Shaping a nanobody against Enhancer of rudimentary homolog

The nanobody covers a surface of Enhancer of rudimentary homolog formed by a helix bearing charged side chains, a loop with exposed backbone, and the largely hydrophobic end of another helix. All structures and binding effects here are computed, so they are plausible estimates rather than measurements.

Target: MSHTILLVQPTKRPEGRTYADYESVNECMEGVCKMYEEHLKRMNPNSPSITYDISQLFDFIDDLADLSCLVYRVDTQTYQPYNKDWIKEKIYVLLRRQAQQAGK

Starting binder: EVQLVESGGGLVQPGRSLTLSCAASGFTFSGATMGWYRQAPGKQRELVAAILRLATFYIDSVRGRFTISRDNAKNSIYLQMNSLRPEDTALYYCARIDVSDDTGSVTVYWGQGTQVTVSS

Folding the sequences together gives this model.
């Protein structure tokens, strides 16, 4: 379990910056998905359920002025920063198996 | 114990539709990454579609034709398969997909599968 801090800047205005913390990287990545889902609910308030292709989430992430996270490393007792591309890759791995042999 | 039970397979003509269902038990369903895999004769098992919360992924050969969905109240996932083609013929498996937070390694829990055969 790696305590993880998500840093979100929706627009170029620094006043809009927010953050949240999570008990793990996986929970942080689910939190990023939830953030987009809440955006979709605001855009589509009359829809009972909305699923989306992961590419739509990645487009949303790309449109944020910044998105990053800080992941605690027990071995160094420090937080390592990771950017949008790393976050997108982690969400992709959570959603899709990366190695064809892992399905054995 | 994790249990995944697929149903809805059958023999259909090209261009037709089928809905596969999977009933899940033995784990907290609402937060789990779930998916459908398939294995055609002589081929390796491949991921077809996955769902995490509301985010979905499809392989290119089924995108636009197949739709994965979930119903957390019924602990179930579904695969709506439209415009079926002979190359979709396979044994279809429901799956729970776990990715380790620490290592990124993937563990997949399988059902027994349901056969889909697309031929004239």
């Amino acid at each position: 379990m790696s305590h993880t801090i998500l840093l979100v800047q929706p627009t170029k205005r620094p006043e809009g910056r927010t953050y949240a913390d999570y008990e793990s990287v996986n929970e942080c990545m689910e939190g990023v998905c939830k953030m987009y889902e809440e955006h979709l609910k605001r855009m589509n308030p009359n829809s009972p359920s909305i699923t989306y292709d992961i590419s739509q989430l990645f487009d949303f992430i790309d449109d944020l002025a910044d998105l990053s996270c800080l992941v605690y490393r027990v071995d160094t007792q420090t937080y390592q920063p990771y950017n949008k591309d790393w976050i997108k890759e982690k969400i992709y791995v959570l959603l899709r198996r990366q190695a064809q042999q892992a399905g054995k | 114990e994790v249990q995944l039970v697929e149903s809805g397979g059958g023999l259909v003509q090209p261009g037709r539709s089928l809905t596969l269902s999977c009933a899940a038990s033995g784990f907290t369903f609402s937060g789990a990454t779930m998916g459908w895999y398939r294995q055609a004769p002589g081929k390796q098992r491949e991921l077809v579609a996955a769902i995490l919360r509301l985010a979905t992924f499809y392989i290119d050969s089924v995108r636009g034709r197949f739709t994965i969905s979930r119903d957390n109240a019924k602990n179930s996932i579904y695969l709506q398969m439209n415009s079926l083609r002979p190359e979709d013929t396979a044994l279809y498996y429901c799956a729970r997909i776990d990715v380790s937070d620490d290592t990124g390694s993937v563990t997949v829990y399988w059902g027994q599968g349901t056969q889909v055969t697309v031929s004239s």

Numbering is sequential along each chain, not by an antibody scheme. Mutations are always in the binder, and each mutant is made from and compared with the running best, initially the starting binder.

The first mutant combines R to G at position 53 with V to I at position 108. In CDR2, R53 lies against target E30 and K34 and forms a salt bridge with E37; V108, in CDR3, has no stable contact. Predicted affinity decreases sharply. No reliable complex emerges, possibly because the charge pairing is gone.

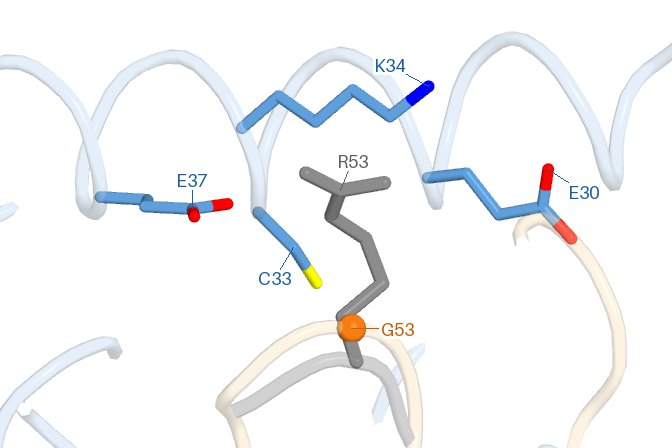
R to G at position 53, old side chain in gray and new in orange, with target E30, K34 and E37 in blue. Dashes in these pictures mark polar contacts in a single prediction; some don't hold up in repeat predictions, and the text doesn't count them.

Next come T to N at position 56 and G to L at position 104. T56 pairs its backbone with target Y52 and I54, and its hydroxyl bonds to the Y52 backbone; G104 has no regular partner. Predicted affinity falls steeply. L104 reaches target V93, while N56 keeps only the backbone pairing, so the missing side-chain bond may matter.

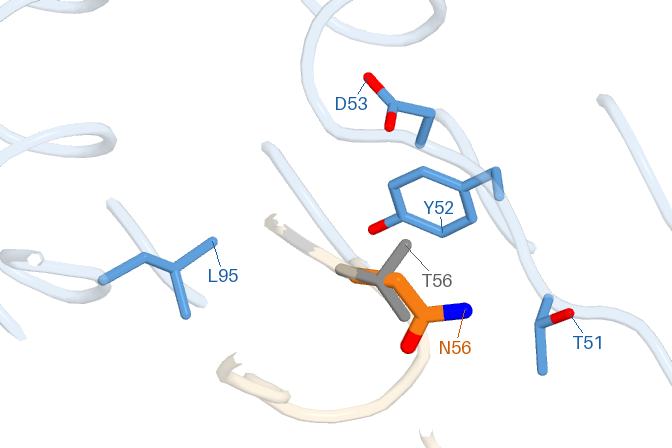
T to N at position 56, with target Y52 and D53.

Another mutant carries L to Y at position 52, L to R at position 54 and I to L at position 97. L52 touches target E30, L94 and L95, L54 lies along target E37 and I50 to Y52, and I97 makes no lasting contact. Predicted affinity increases, and this becomes the running best. The tyrosine trades target E30 for C33, the arginine bonds to the target P48 backbone, and L97 grazes target R97. Binder R53 also gains a salt bridge to target E30. Any of these could contribute.

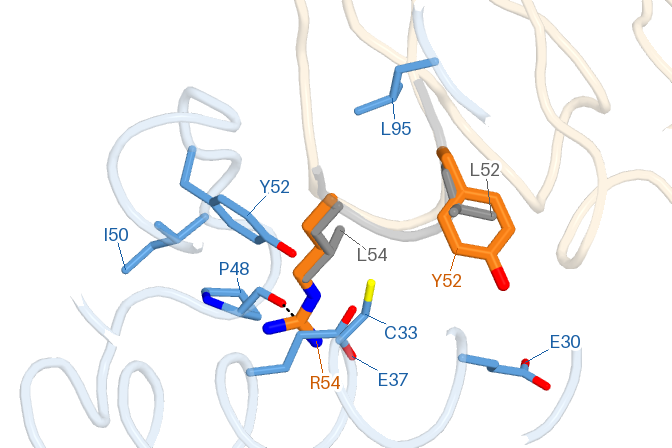
L to R at position 54 and L to Y at position 52, with target C33, E37 and P48.

Consider F to M at position 57 with V to L at position 108. F57 rests on target Y92 and R96, while V108 brushes the target's tail. Predicted affinity is essentially unchanged, and neither mutation is kept. M57 adds target I54 and L95, so extra contacts need not bring a gain.

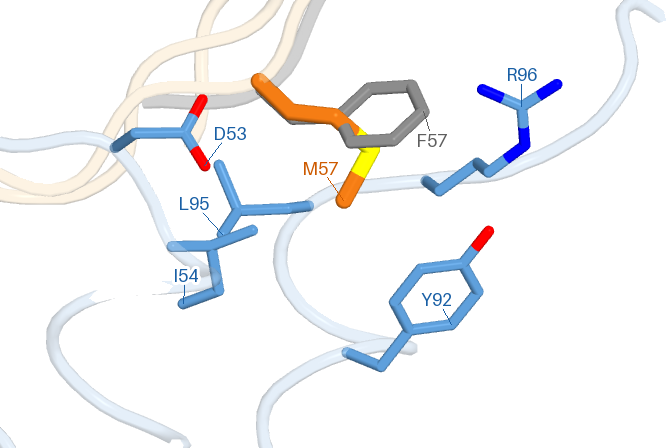
F to M at position 57, with target I54, Y92, L95 and R96.

R to G at position 53 now accompanies S to T at position 100 and D to Y at position 102. R53 bridges target E30 and E37, S100 grazes target N26, and D102 bonds to the target M1 backbone. A large decrease in predicted affinity follows. The binder cannot be placed reliably, and the mutation shared with the first mutant is the likeliest cause.

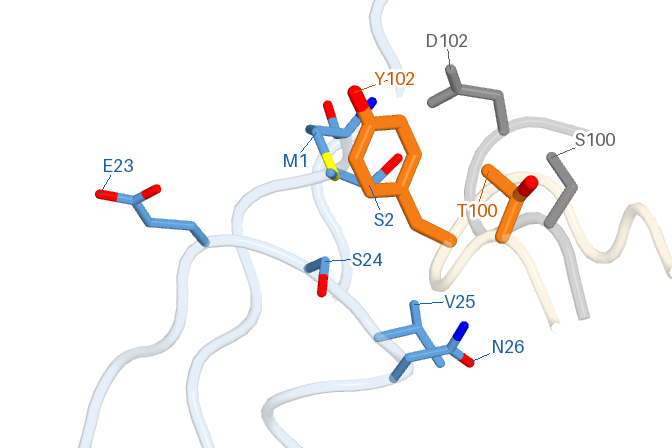
D to Y at position 102 and S to T at position 100, overlaid on the earlier pose near target M1 and N26.

T to G at position 56 alters the residue that hydrogen-bonds to target Y52 and I54. Predicted affinity decreases greatly. Backbone pairing survives, but the binder shifts, losing contacts with target L95 and R96. Glycine, like asparagine, lacks the hydroxyl that probably steadies this arrangement.

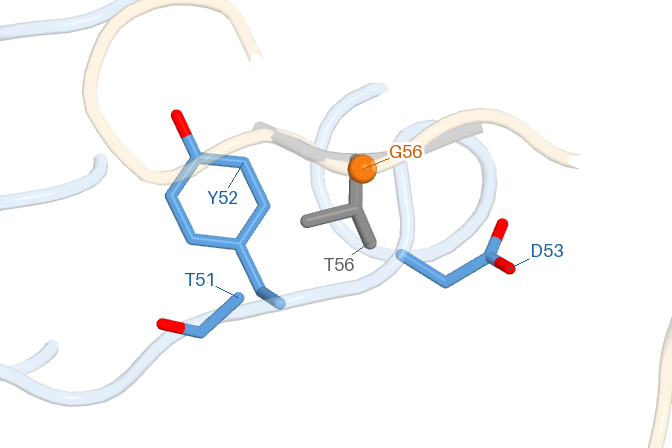
T to G at position 56, with target T51, Y52 and D53.

G to K at position 104 changes a CDR3 residue whose backbone now bonds to target R97. Predicted affinity increases, and K104 joins the running best. The lysine finds no stable partner, but binder T103 gains target K90 and V93, while D101 shifts toward target V25. The benefit may come indirectly, through loop shape.

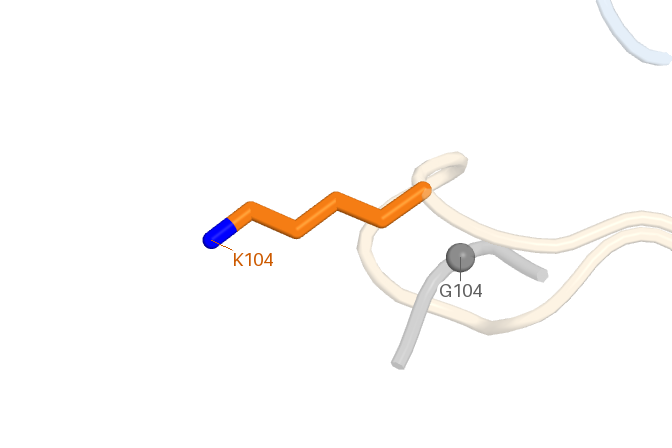
G to K at position 104.

The next mutant has R to A at position 54, V to L at position 99 and D to W at position 101. R54 lines the target loop and pairs with E37, V99 contacts target N26 and L94, and D101 bonds to the backbone of target V25 and N26. Predicted affinity drops substantially. The binder shifts, A54 covers less of the loop, and L99 moves to target Q98. W101 finds new packing, which apparently cannot offset the lost polar bonds.

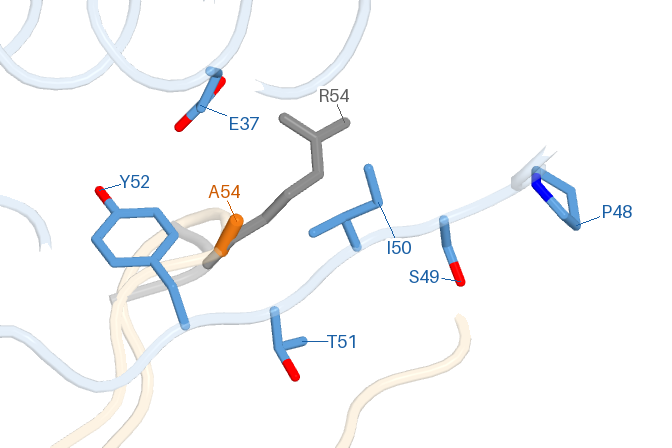
R to A at position 54, with target E37 and P48 to Y52.

R to N at position 53 replaces the partner of target E30 and E37. The result is a large decrease in predicted affinity. Short, neutral asparagine only skims both glutamates, suggesting that this site needs reach and positive charge.

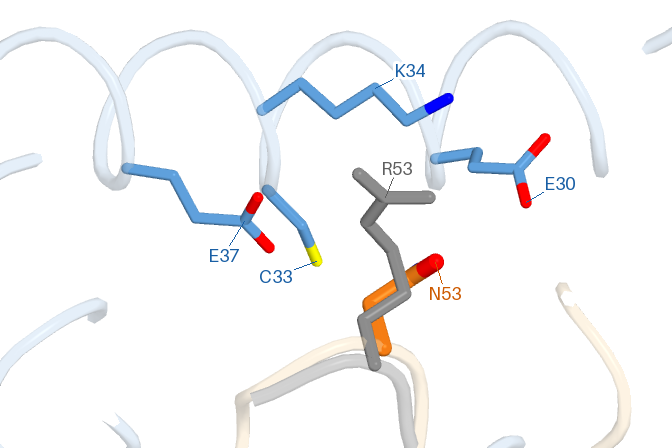
R to N at position 53, with target E30, K34 and E37.

Now take I to T at position 51, R to D at position 54 and V to T at position 106. The old residues respectively graze target L95, pair with E37 and lean on R97. Predicted affinity decreases markedly. T51 changes little and T106 adds a bond to target R97, but D54 puts negative charge beside target E37, probably causing repulsion.

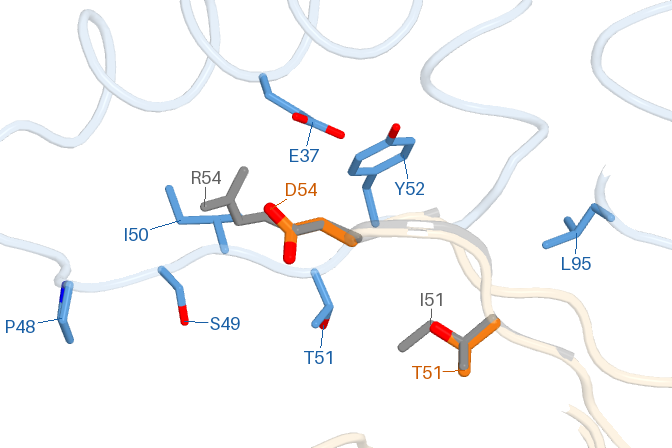
R to D at position 54 and I to T at position 51, with target E37, Y52 and L95.

Y to R at position 52 comes with D to S at position 102 and V to L at position 106. The tyrosine sits against target C33, L94 and L95, D102 brushes target K90, and V106 meets target R97. Predicted affinity falls far below the running best. There is no dependable structure to interpret, though a charge plausibly fits poorly in the tyrosine's hydrophobic site.

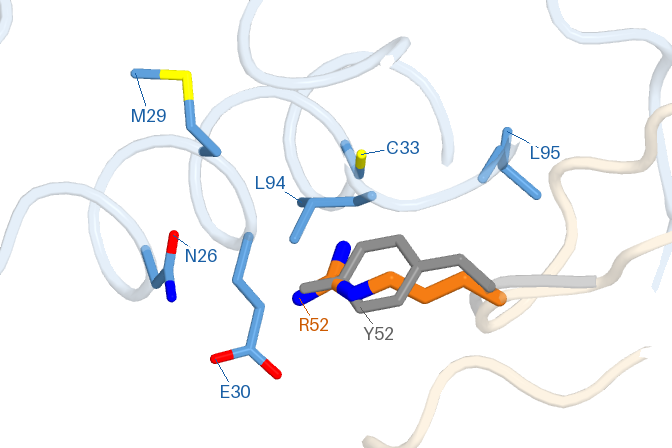
Y to R at position 52, overlaid on the earlier pose near target C33, L94 and L95.

The following mutant pairs F to L at position 57 with V to I at position 108. F57 touches target Y92 and R96, and V108 has no consistent partner. Predicted affinity increases, so both mutations are carried forward. L57 adds target I54 and L95, and I108 skims target Q98 and A99. Leucine's shape may fit better, but methionine reaches the same residues, so contacts alone do not explain the gain.

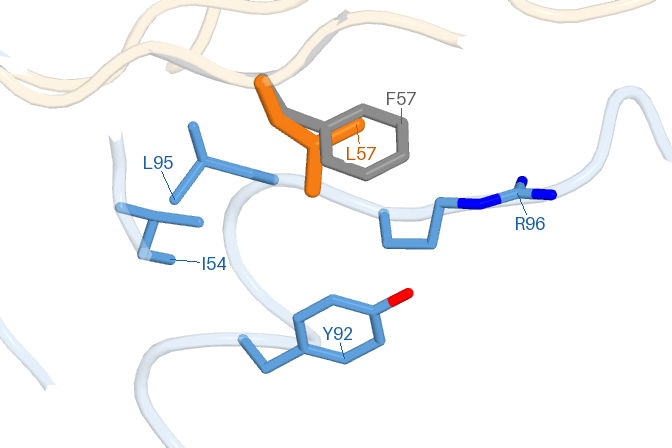
F to L at position 57, with target I54, Y92, L95 and R96.

Next are M to F at position 34, Y to F at position 52 and R to G at position 53. M34, in CDR1, makes no regular contact, the tyrosine covers target C33, L94 and L95, and R53 bridges target E30 and E37. Predicted affinity decreases strongly. F34 stays uninvolved and F52 adds target M29 and E30, leaving the lost salt bridges as the likely cause.

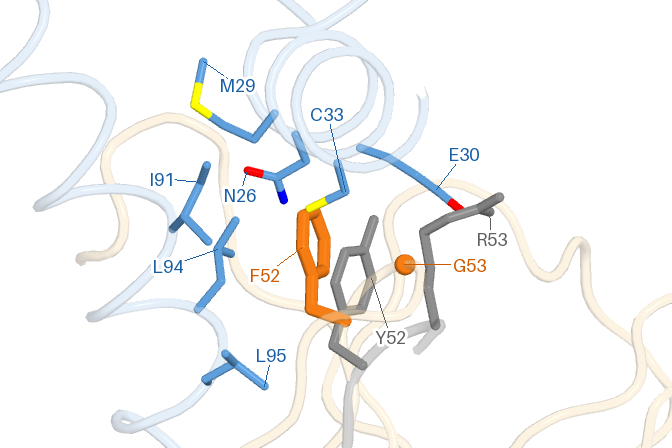
Y to F at position 52 and R to G at position 53, with target E30, C33 and L94.

Another mutant combines R to E at position 54, D to P at position 101 and V to I at position 106. The old residues respectively contact target E37 and P48 to Y52, S24 to N26, and R97. The decrease in predicted affinity is large. E54 covers less of the loop, and P101 and I106 lose their hold, so the damage may be shared.

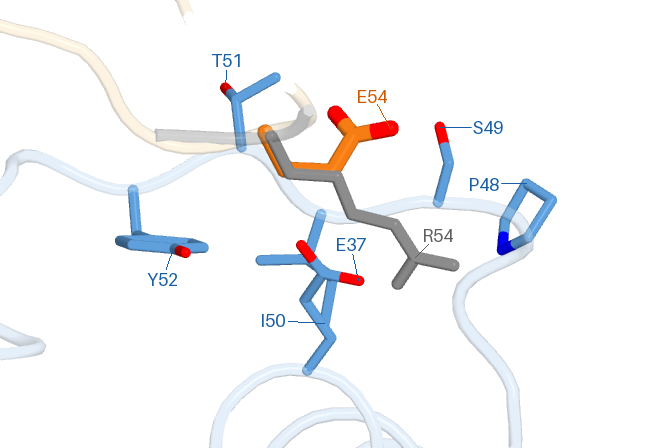
R to E at position 54, with target E37, P48 and Y52.

D to W at position 102 replaces a residue whose backbone bonds to target K90. Predicted affinity decreases. Tryptophan lies against target V25, W86 and K90, but neighboring binder D101 loses target S24 and V25, apparently a poor exchange.

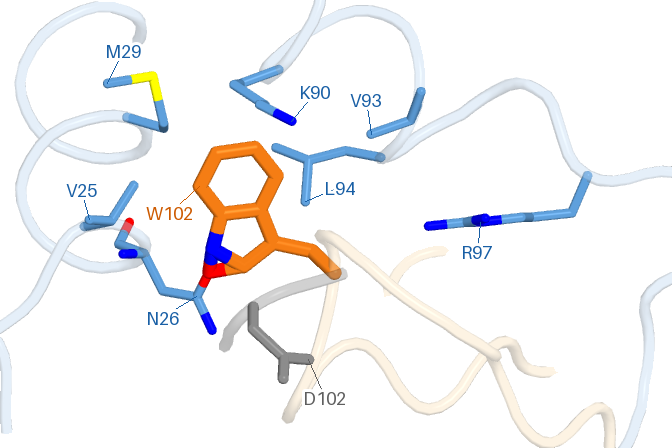
D to W at position 102, with the old binder overlaid on the new pose near target V25 and K90.

I to H at position 108 changes a residue lightly touching target Q98 and A99. Predicted affinity holds about level, and isoleucine stays. Histidine meets target R97 while framework Y37 and R45 lose contacts, so the changes may cancel.

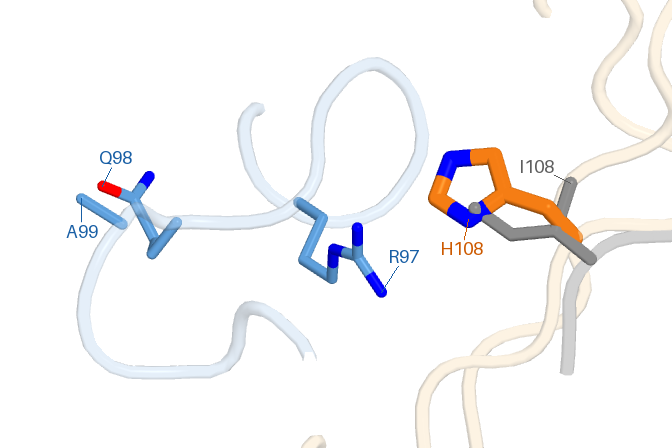
I to H at position 108, with target R97, Q98 and A99.

Y to W at position 52 is paired with S to Y at position 100. The old residues respectively cover target C33, L94 and L95, and graze N26. Predicted affinity decreases steeply. W52 adds target M29 and E30 and Y100 rests on target N26, but bonds to target E30, P48 and N26 disappear. The added bulk may displace neighboring residues.

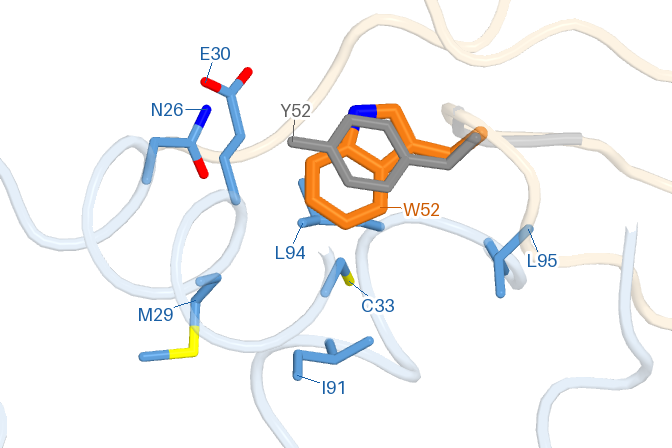
Y to W at position 52, with target M29, E30, C33 and L94.

The overall best design carries Y52, R54, L57, L97, K104 and I108. Its interface is confidently modelled, and its predicted affinity is far above that of the starting binder.

Final binder: EVQLVESGGGLVQPGRSLTLSCAASGFTFSGATMGWYRQAPGKQRELVAAIYRRATLYIDSVRGRFTISRDNAKNSIYLQMNSLRPEDTALYYCARLDVSDDTKSVTIYWGQGTQVTVSS

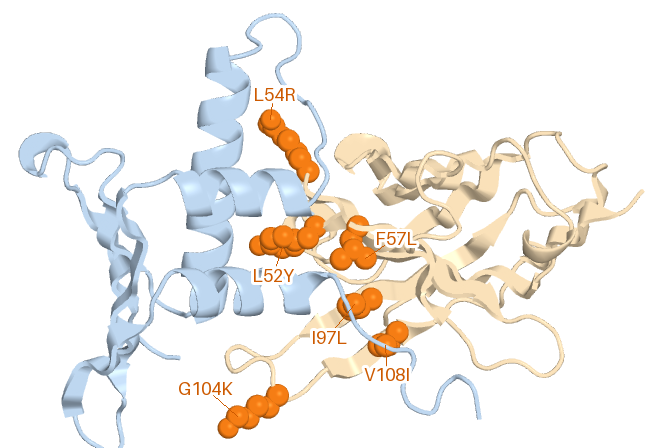
The final complex, target pale blue and binder pale orange, with side chains that differ from the start as orange spheres.

The predictions favor an interface centered on binder CDR2. Arginine at position 53 spans target E30 and E37, and threonine at position 56 bonds to the target loop's backbone; single mutations support both. Combined mutations suggest arginine at position 54 along that loop, tyrosine at position 52 against target C33, L94 and L95, and leucine at position 57 near target I54 and Y92. In CDR3, the predictions favor lysine at position 104, apparently indirectly, and probably aspartate at position 101 against the backbone of target V25 and N26. They argue against shortening either CDR2 arginine, placing an acid beside target E37, putting charge at position 52, or adding bulky aromatics at the expense of existing polar bonds.